# Reading a nanobody interface, swap by swap

The surface this nanobody covers is a patch of short helices and connecting loops on a bacterial N-(5'-phosphoribosyl)anthranilate isomerase, an enzyme of tryptophan biosynthesis. It mixes aromatic and aliphatic side chains with polar groups and exposed backbone.

Target sequence: MWVKICGLTNLHDAQTALQAGADALGFLFVGSSPRYLPHHSPHWQEWLTEIRNQRRRRAEPPQLALVMSALEELPTAWYLFDAIQWVVPEGASTGDADALRELTKLPLWIALRLPPTLSVDDALEVMRSWTPYAERFVIDTYHPNQLGGTGVVQDWRRAAQICMHAPKRVVLAGGLTPENVAAAVRTVRPAGVDVSSGVEAQVGRKDPAKVQAFIQRAKMAAEGGFG

Starting nanobody: QVQLVESGGGLVQAGGSLRLSCAASGFSESNLVMNWFRRAPGKEREFVAAIFSSGDITFYTDSVQGRFTISRDHAKNTVSLQMNSLRPEDTAVYYCAADRVKNGKLEWYWGQGTRVTVSA

Modelled complex:
Amino acid sequence: MWVKICGLTNLHDAQTALQAGADALGFLFVGSSPRYLPHHSPHWQEWLTEIRNQRRRRAEPPQLALVMSALEELPTAWYLFDAIQWVVPEGASTGDADALRELTKLPLWIALRLPPTLSVDDALEVMRSWTPYAERFVIDTYHPNQLGGTGVVQDWRRAAQICMHAPKRVVLAGGLTPENVAAAVRTVRPAGVDVSSGVEAQVGRKDPAKVQAFIQRAKMAAEGGFG
Amino acid sequence: QVQLVESGGGLVQAGGSLRLSCAASGFSESNLVMNWFRRAPGKEREFVAAIFSSGDITFYTDSVQGRFTISRDHAKNTVSLQMNSLRPEDTAVYYCAADRVKNGKLEWYWGQGTRVTVSA
């Protein structure tokens, strides 16, 4: 199971995620985010080079993702990242994604927020329009106003259908925690999982124990044991 | 008040050398990353080299590694790009660039560029 830890705001938390075995580390350049990296860490470029050096000790080094939703959010040091997670604005066309790909030559991970009213067929149609730009998809099905475990199960059933028929690999995001990730992996069977707030001690600060537990439980659930 | 001014461009034969310079003013920074980008005719801007304000950590795009050297003079607040073994495909307008967060927004700063032409 491919696991991304997103919303990293400092060197210590990035090292924690790297050492815990994350497959990708996410860094937010979305200016409205409470996890906006340049606000939390003005020296992010320097310590990101340290993360780039440290990852070489792993047999499969984690990818570094630049998470953004507008062209003006691109930092000049974009070359320090391996991919751009493009958080598609509502109603947006593909033009900005095309411009980013041409400028940076980085692969794009197309992140889509899927409202609960969007059918599986409509969600797949949106994904097909983005497929020429997507190395992979990240889908966020989280609904904070959703009540009880029944709503979560219905959302994961929809996500499972999307993953089954998607034109590219799908990463499941939204509302994941160490307590629910094993069930999410078994139900949805995504290509990967992505977590931000669900492994935090406070907004923008990771809890090392939650990060470790999340990664371990996601990967164990995908292994499923023999049979 | 941030300004970046490039100089040192010109015409040179293949195999030759040029030294570009970038003078930075209006930065109160000790942590600013300075970048060189280039735009060849009919192409998009591409990254060339970068130097970090502390530790003098450097990065190069693959096509210039071993031929170009980026350096910083802290006393003059200038960044230089020494370009050796120049090739016709190095022909471009070269830009010095940086960014910072100002008033909660990311702002790019670009120089006007300096033209480098490498003849066969």

Every structure and every effect on binding here is computed, so treat them as plausible predictions rather than measurements. Residues are numbered sequentially along each chain, without an antibody numbering scheme. Each trial makes one or more swaps in the best design so far, the incumbent, and is judged against it.

## 1. N31->Y and D99->S

Q: The claim is that the variant with N31->Y and D99->S binds about as well as the incumbent. True or false?

A: False; it is predicted to bind far worse. In CDR1, N31 hydrogen-bonds to target H43, while D99 in CDR3 bonds to both the side chain and backbone of target T76. The variant has no reliable pose. Losing those bonds is a plausible cause, but neither swap can be blamed alone.

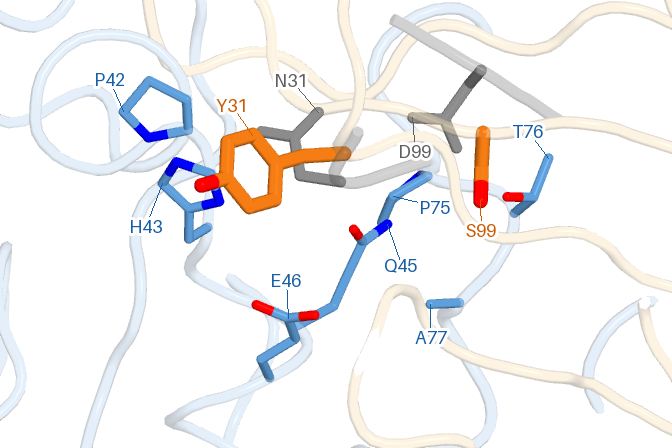
N31->Y and D99->S overlaid on the incumbent's pose near target H43 and T76, with old side chains gray, new ones orange and target residues blue. Dashes in these pictures mark polar contacts in a single prediction; the text goes by what most predictions agree on, which may be fewer bonds.

## 2. W108->M

Q: True or false: the W108->M variant binds less tightly than the incumbent?

A: False; it is predicted to bind more tightly and becomes the incumbent. The CDR3 tryptophan lies against target L74, P75 and T76 and hydrogen-bonds to the L74 backbone. Methionine keeps only the T76 contact. However, binder F37 now reaches target T76, and binder D99 gains target P75 and a bond to the A77 backbone. Perhaps the flexible side chain lets its neighbors settle closer in this design.

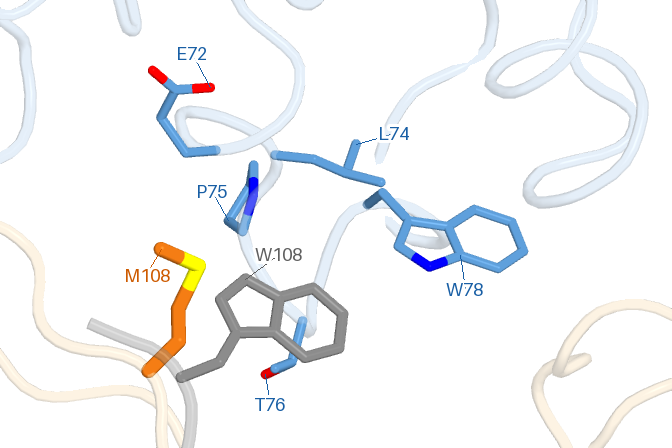
W108->M beside target L74, P75 and T76.

## 3. F52->L

Q: Which bin does F52->L belong in: stronger binder, weaker binder or no change?

A: A much weaker binder, by prediction. F52 in CDR2 rests against target Q45, E46, T49 and L80, spanning two helices. With leucine, the complex becomes uncertain. Both residues are hydrophobic, which suggests that the ring's broad, flat shape matters.

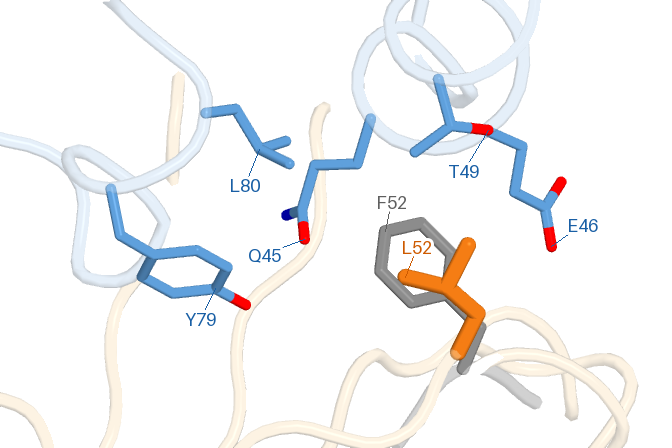
F52->L overlaid on the incumbent's pose near target Q45, E46, T49 and L80.

## 4. G104->N

Q: Does G104->N hurt or help binding?

A: It hurts predicted binding badly. G104 in CDR3 only grazes target Y36, P38 and H39, and the variant cannot be placed with confidence. A side chain may crowd the loop as it sits in this incumbent, though such faint contacts cannot establish that.

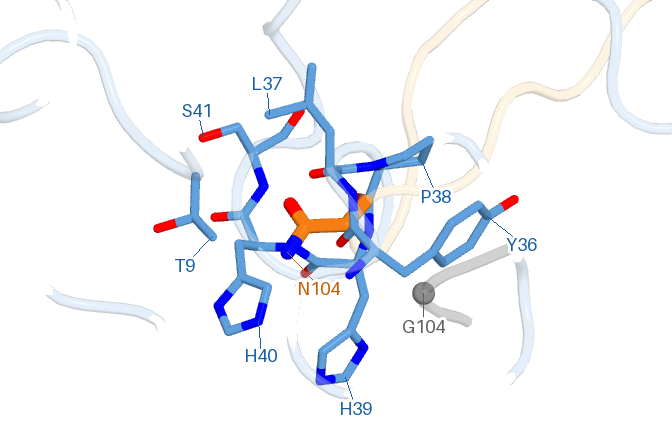
G104->N overlaid on the incumbent's pose near target Y36, P38 and H39.

## 5. S30->Y and V33->S

Q: The claim is that S30->Y with V33->S leaves binding about the same. True or false?

A: False; predicted binding improves, and both CDR1 swaps carry forward. Position 30 makes no consistent target contact before or after. Valine at 33 presses on target Q45, which serine merely brushes.

Elsewhere, binder F37 and F52 gain target Y79, and binder E44 meets target K105. Binder F37, F47 and A50 lose target T76, W78 and Y79, respectively. The interface seems to shift, but the two swaps' contributions cannot be separated.

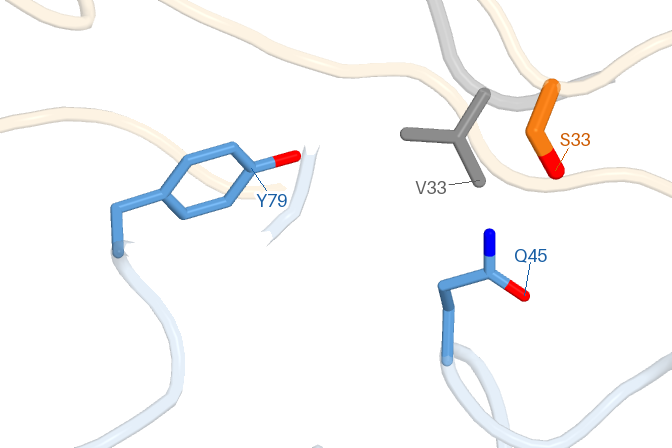
V33->S beside target Q45 and Y79.

## 6. L106->W

Q: True or false: the L106->W variant binds less tightly than the incumbent?

A: True, far less tightly in the prediction. L106 in CDR3 nestles against target E73 and P75, while the tryptophan variant has no dependable pose. Its rigid double ring may be too large for a space that suits leucine.

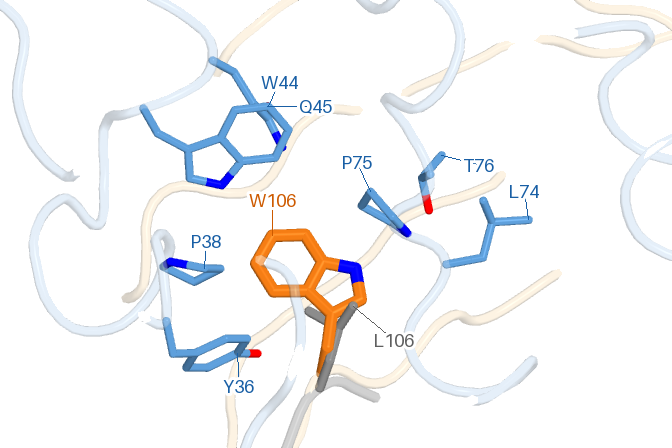
L106->W with target Y36, P38, L74 and P75.

## 7. A97->H

Q: Where would you sort A97->H: stronger binder, weaker binder or no change?

A: Weaker, by a large predicted margin. A97 sits at the base of CDR3, just within reach of target T76. Histidine leaves the binding geometry unresolved, possibly because a polar ring cannot fit where a methyl group does.

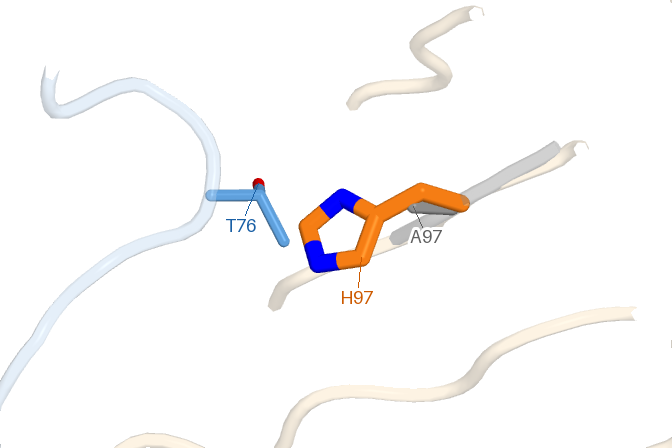
A97->H overlaid on the incumbent's pose near target T76.

## 8. F52->L and D56->R

Q: Do F52->L and D56->R together hurt or help binding?

A: They are predicted to hurt greatly. In CDR2, F52 now contacts target Q45, Y79 and L80, while D56 skims target E46. Arginine could in principle attract that glutamate, but no credible pose emerges. Given trial 3, losing the ring is a likely cause; the arginine's own effect is unknown.

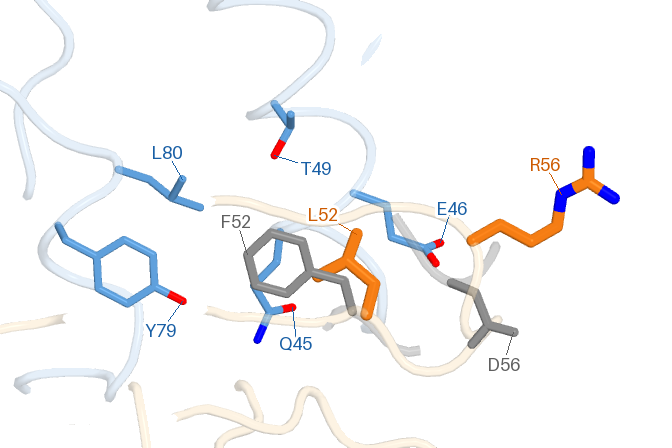
F52->L and D56->R overlaid on the incumbent's pose near target Q45, E46, Y79 and L80.

## 9. V101->W

Q: The claim is that the V101->W variant and the incumbent bind about equally. True or false?

A: False; the variant is expected to bind far worse. V101 in CDR3 makes only glancing contact with target Y36 and P38, and tryptophan yields no trustworthy complex. A light contact need not mean there is room for more bulk.

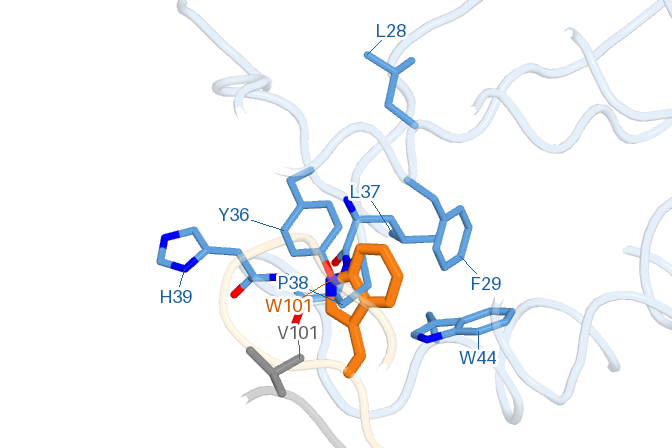
V101->W overlaid on the incumbent's pose near target Y36 and P38.

## 10. S33->K

Q: True or false: S33->K loosens binding relative to the incumbent?

A: True, and the predicted loss is large. S33 in CDR1 lightly touches target Q45, and with lysine the nanobody's placement is uncertain. Valine and serine are both accommodated here, so length or positive charge may be the problem.

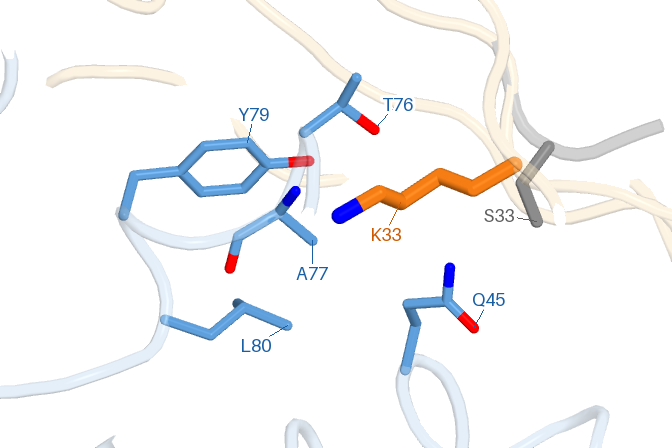
S33->K overlaid on the incumbent's pose near target Q45, T76 and Y79.

## 11. M108->W

Q: Which bin fits M108->W: stronger binder, weaker binder or no change?

A: A much stronger predicted binder, and the new incumbent. Methionine contacts only target T76; tryptophan covers L74, P75 and T76, and its ring NH can supply the hydrogen bond seen to the L74 backbone. Binder A50 and V101 pick up target Y79 and P38, respectively, and the backbone of binder S54 bonds to target E46. Binder E44 loses target K105.

This reverses trial 2, but Y30 and S33 are now present. The preference at 108 apparently depends on CDR1, perhaps through how the nanobody sits.

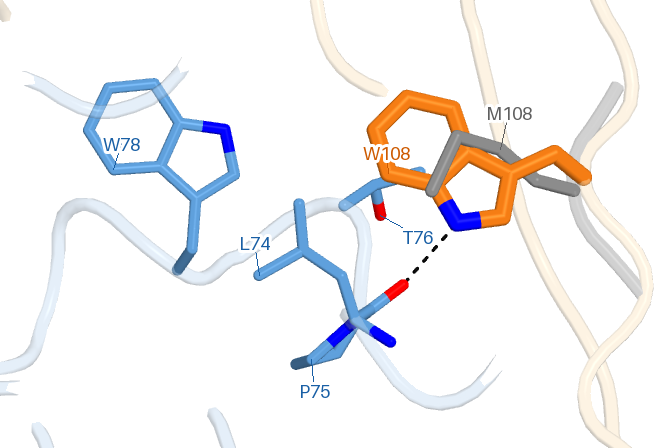
M108->W beside target L74, P75, T76 and W78.

## 12. W108->V

Q: Does W108->V hurt or help binding?

A: It hurts, with a steep drop in modelled binding. Valine hardly reaches target L74 and T76, and tryptophan's hydrogen bond disappears. Binder F52 gains target T49, while binder F59 loses target R52. Valine is probably too short for a loop that both methionine and tryptophan can lie against.

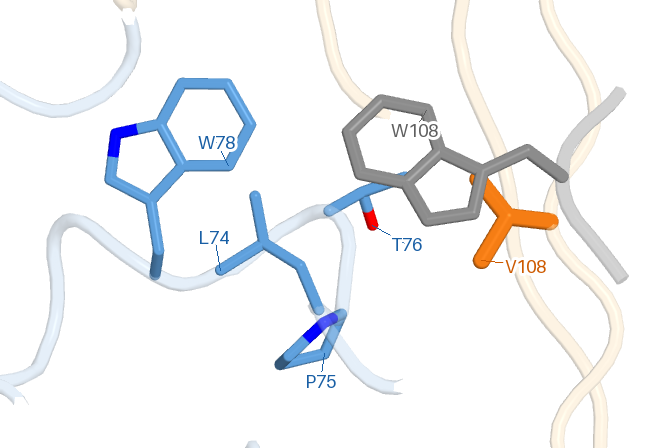
W108->V beside target L74, P75 and T76.

## 13. L106->K

Q: The claim is that the L106->K variant binds about as well as the incumbent. True or false?

A: False; its computed binding is far worse. Leucine rests on target E73 and P75. Lysine might be imagined pairing with that glutamate, yet it gives no reliable pose. Together with trial 6, this suggests a need for a medium-sized hydrophobic side chain.

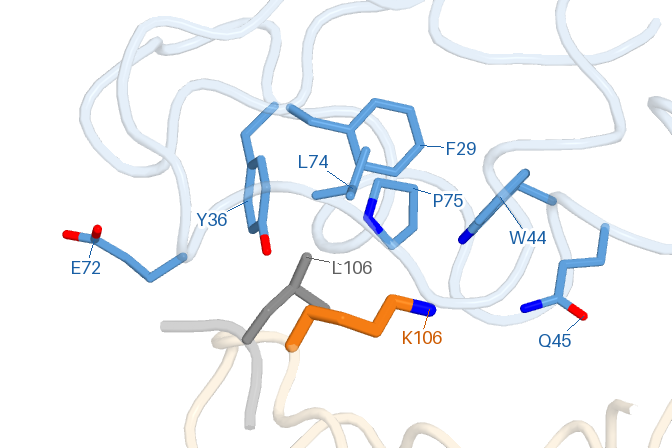
L106->K with target F29, E72, L74 and P75.

## 14. G104->N

Q: True or false: G104->N, made in the current incumbent, weakens binding?

A: False; predicted binding tightens, and the swap is kept. Glycine only brushes target G31 and Y36, whereas asparagine sits against G31 and hydrogen-bonds to its backbone, a natural role for an amide. Binder K105 meets target E72. Binder L106 gives up target E73 but gains F29 and a backbone-to-backbone bond with E72.

The same swap fares badly in trial 4. Positions 30, 33 and 108 differ now, and may present CDR3 so that asparagine finds a partner.

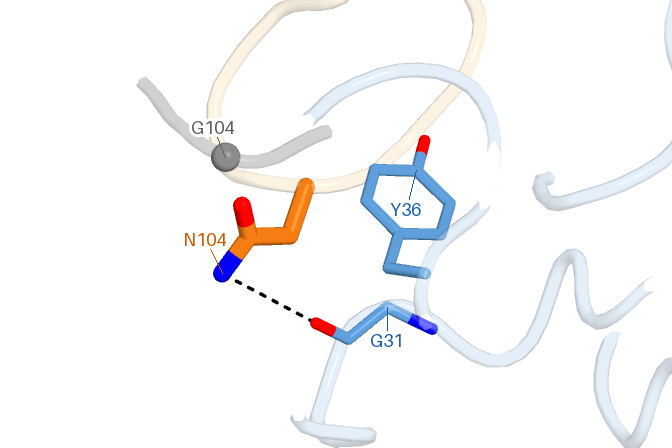
G104->N beside target G31 and Y36.

## 15. A50->W

Q: How would you sort A50->W: stronger binder, weaker binder or no change?

A: A far weaker binder in the prediction, so the incumbent stands. A50 in CDR2 tucks against target Y79, and the tryptophan variant has no convincing pose. The large ring probably takes space that the tyrosine needs.

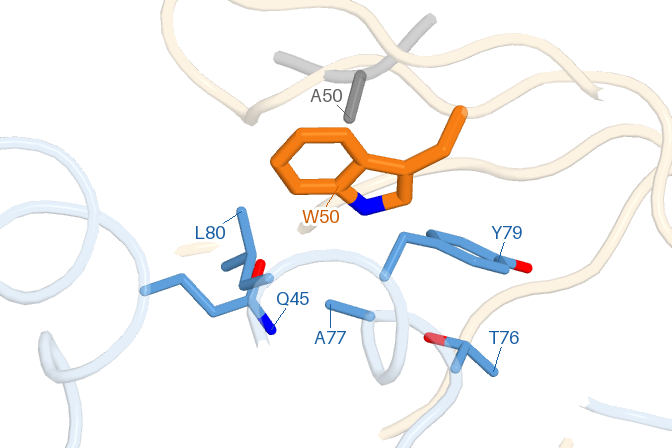
A50->W overlaid on the incumbent's pose near target T76, Y79 and L80.

## The best design and what this target wants

The top-ranked design comes from trial 14. It differs from the start by S30->Y, V33->S and G104->N, has a confidently modelled interface and is predicted to bind far better.

Final sequence: QVQLVESGGGLVQAGGSLRLSCAASGFSEYNLSMNWFRRAPGKEREFVAAIFSSGDITFYTDSVQGRFTISRDHAKNTVSLQMNSLRPEDTAVYYCAADRVKNNKLEWYWGQGTRVTVSA

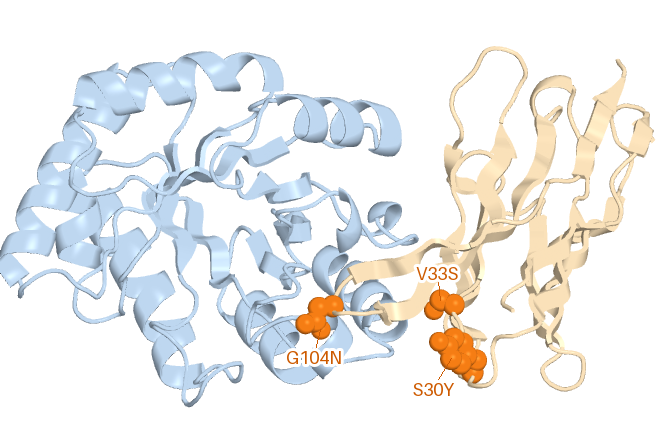
The whole final complex, with the target pale blue, the binder pale orange and side chains that differ from the start as orange spheres.

The predictions favor an aromatic cradle around target Y79, formed by binder F37, F47, F52 and F59, with a small A50 alongside. Target T76 takes polar partners: hydrogen bonds from binder N35 and D99. Among these positions, only 50 and 52 are tested alone, so the others' roles rest mainly on modelled contacts.

In CDR3, the favored arrangement has W108 spread over target L74 to T76 and W78, a medium-sized hydrophobic L106 against target F29, L74 and P75, and N104 bonded to the backbone of target G31. The preferences at 104 and 108 depend on context, appearing here with Y30 and S33 in CDR1.

The predictions argue against bulky rings at binder positions 50, 97, 101 and 106, lysine at 33 or 106, leucine at 52 and valine at 108. They favor keeping the small positions small, the broad aromatic contacts intact and polar groups within reach of the target's exposed backbone.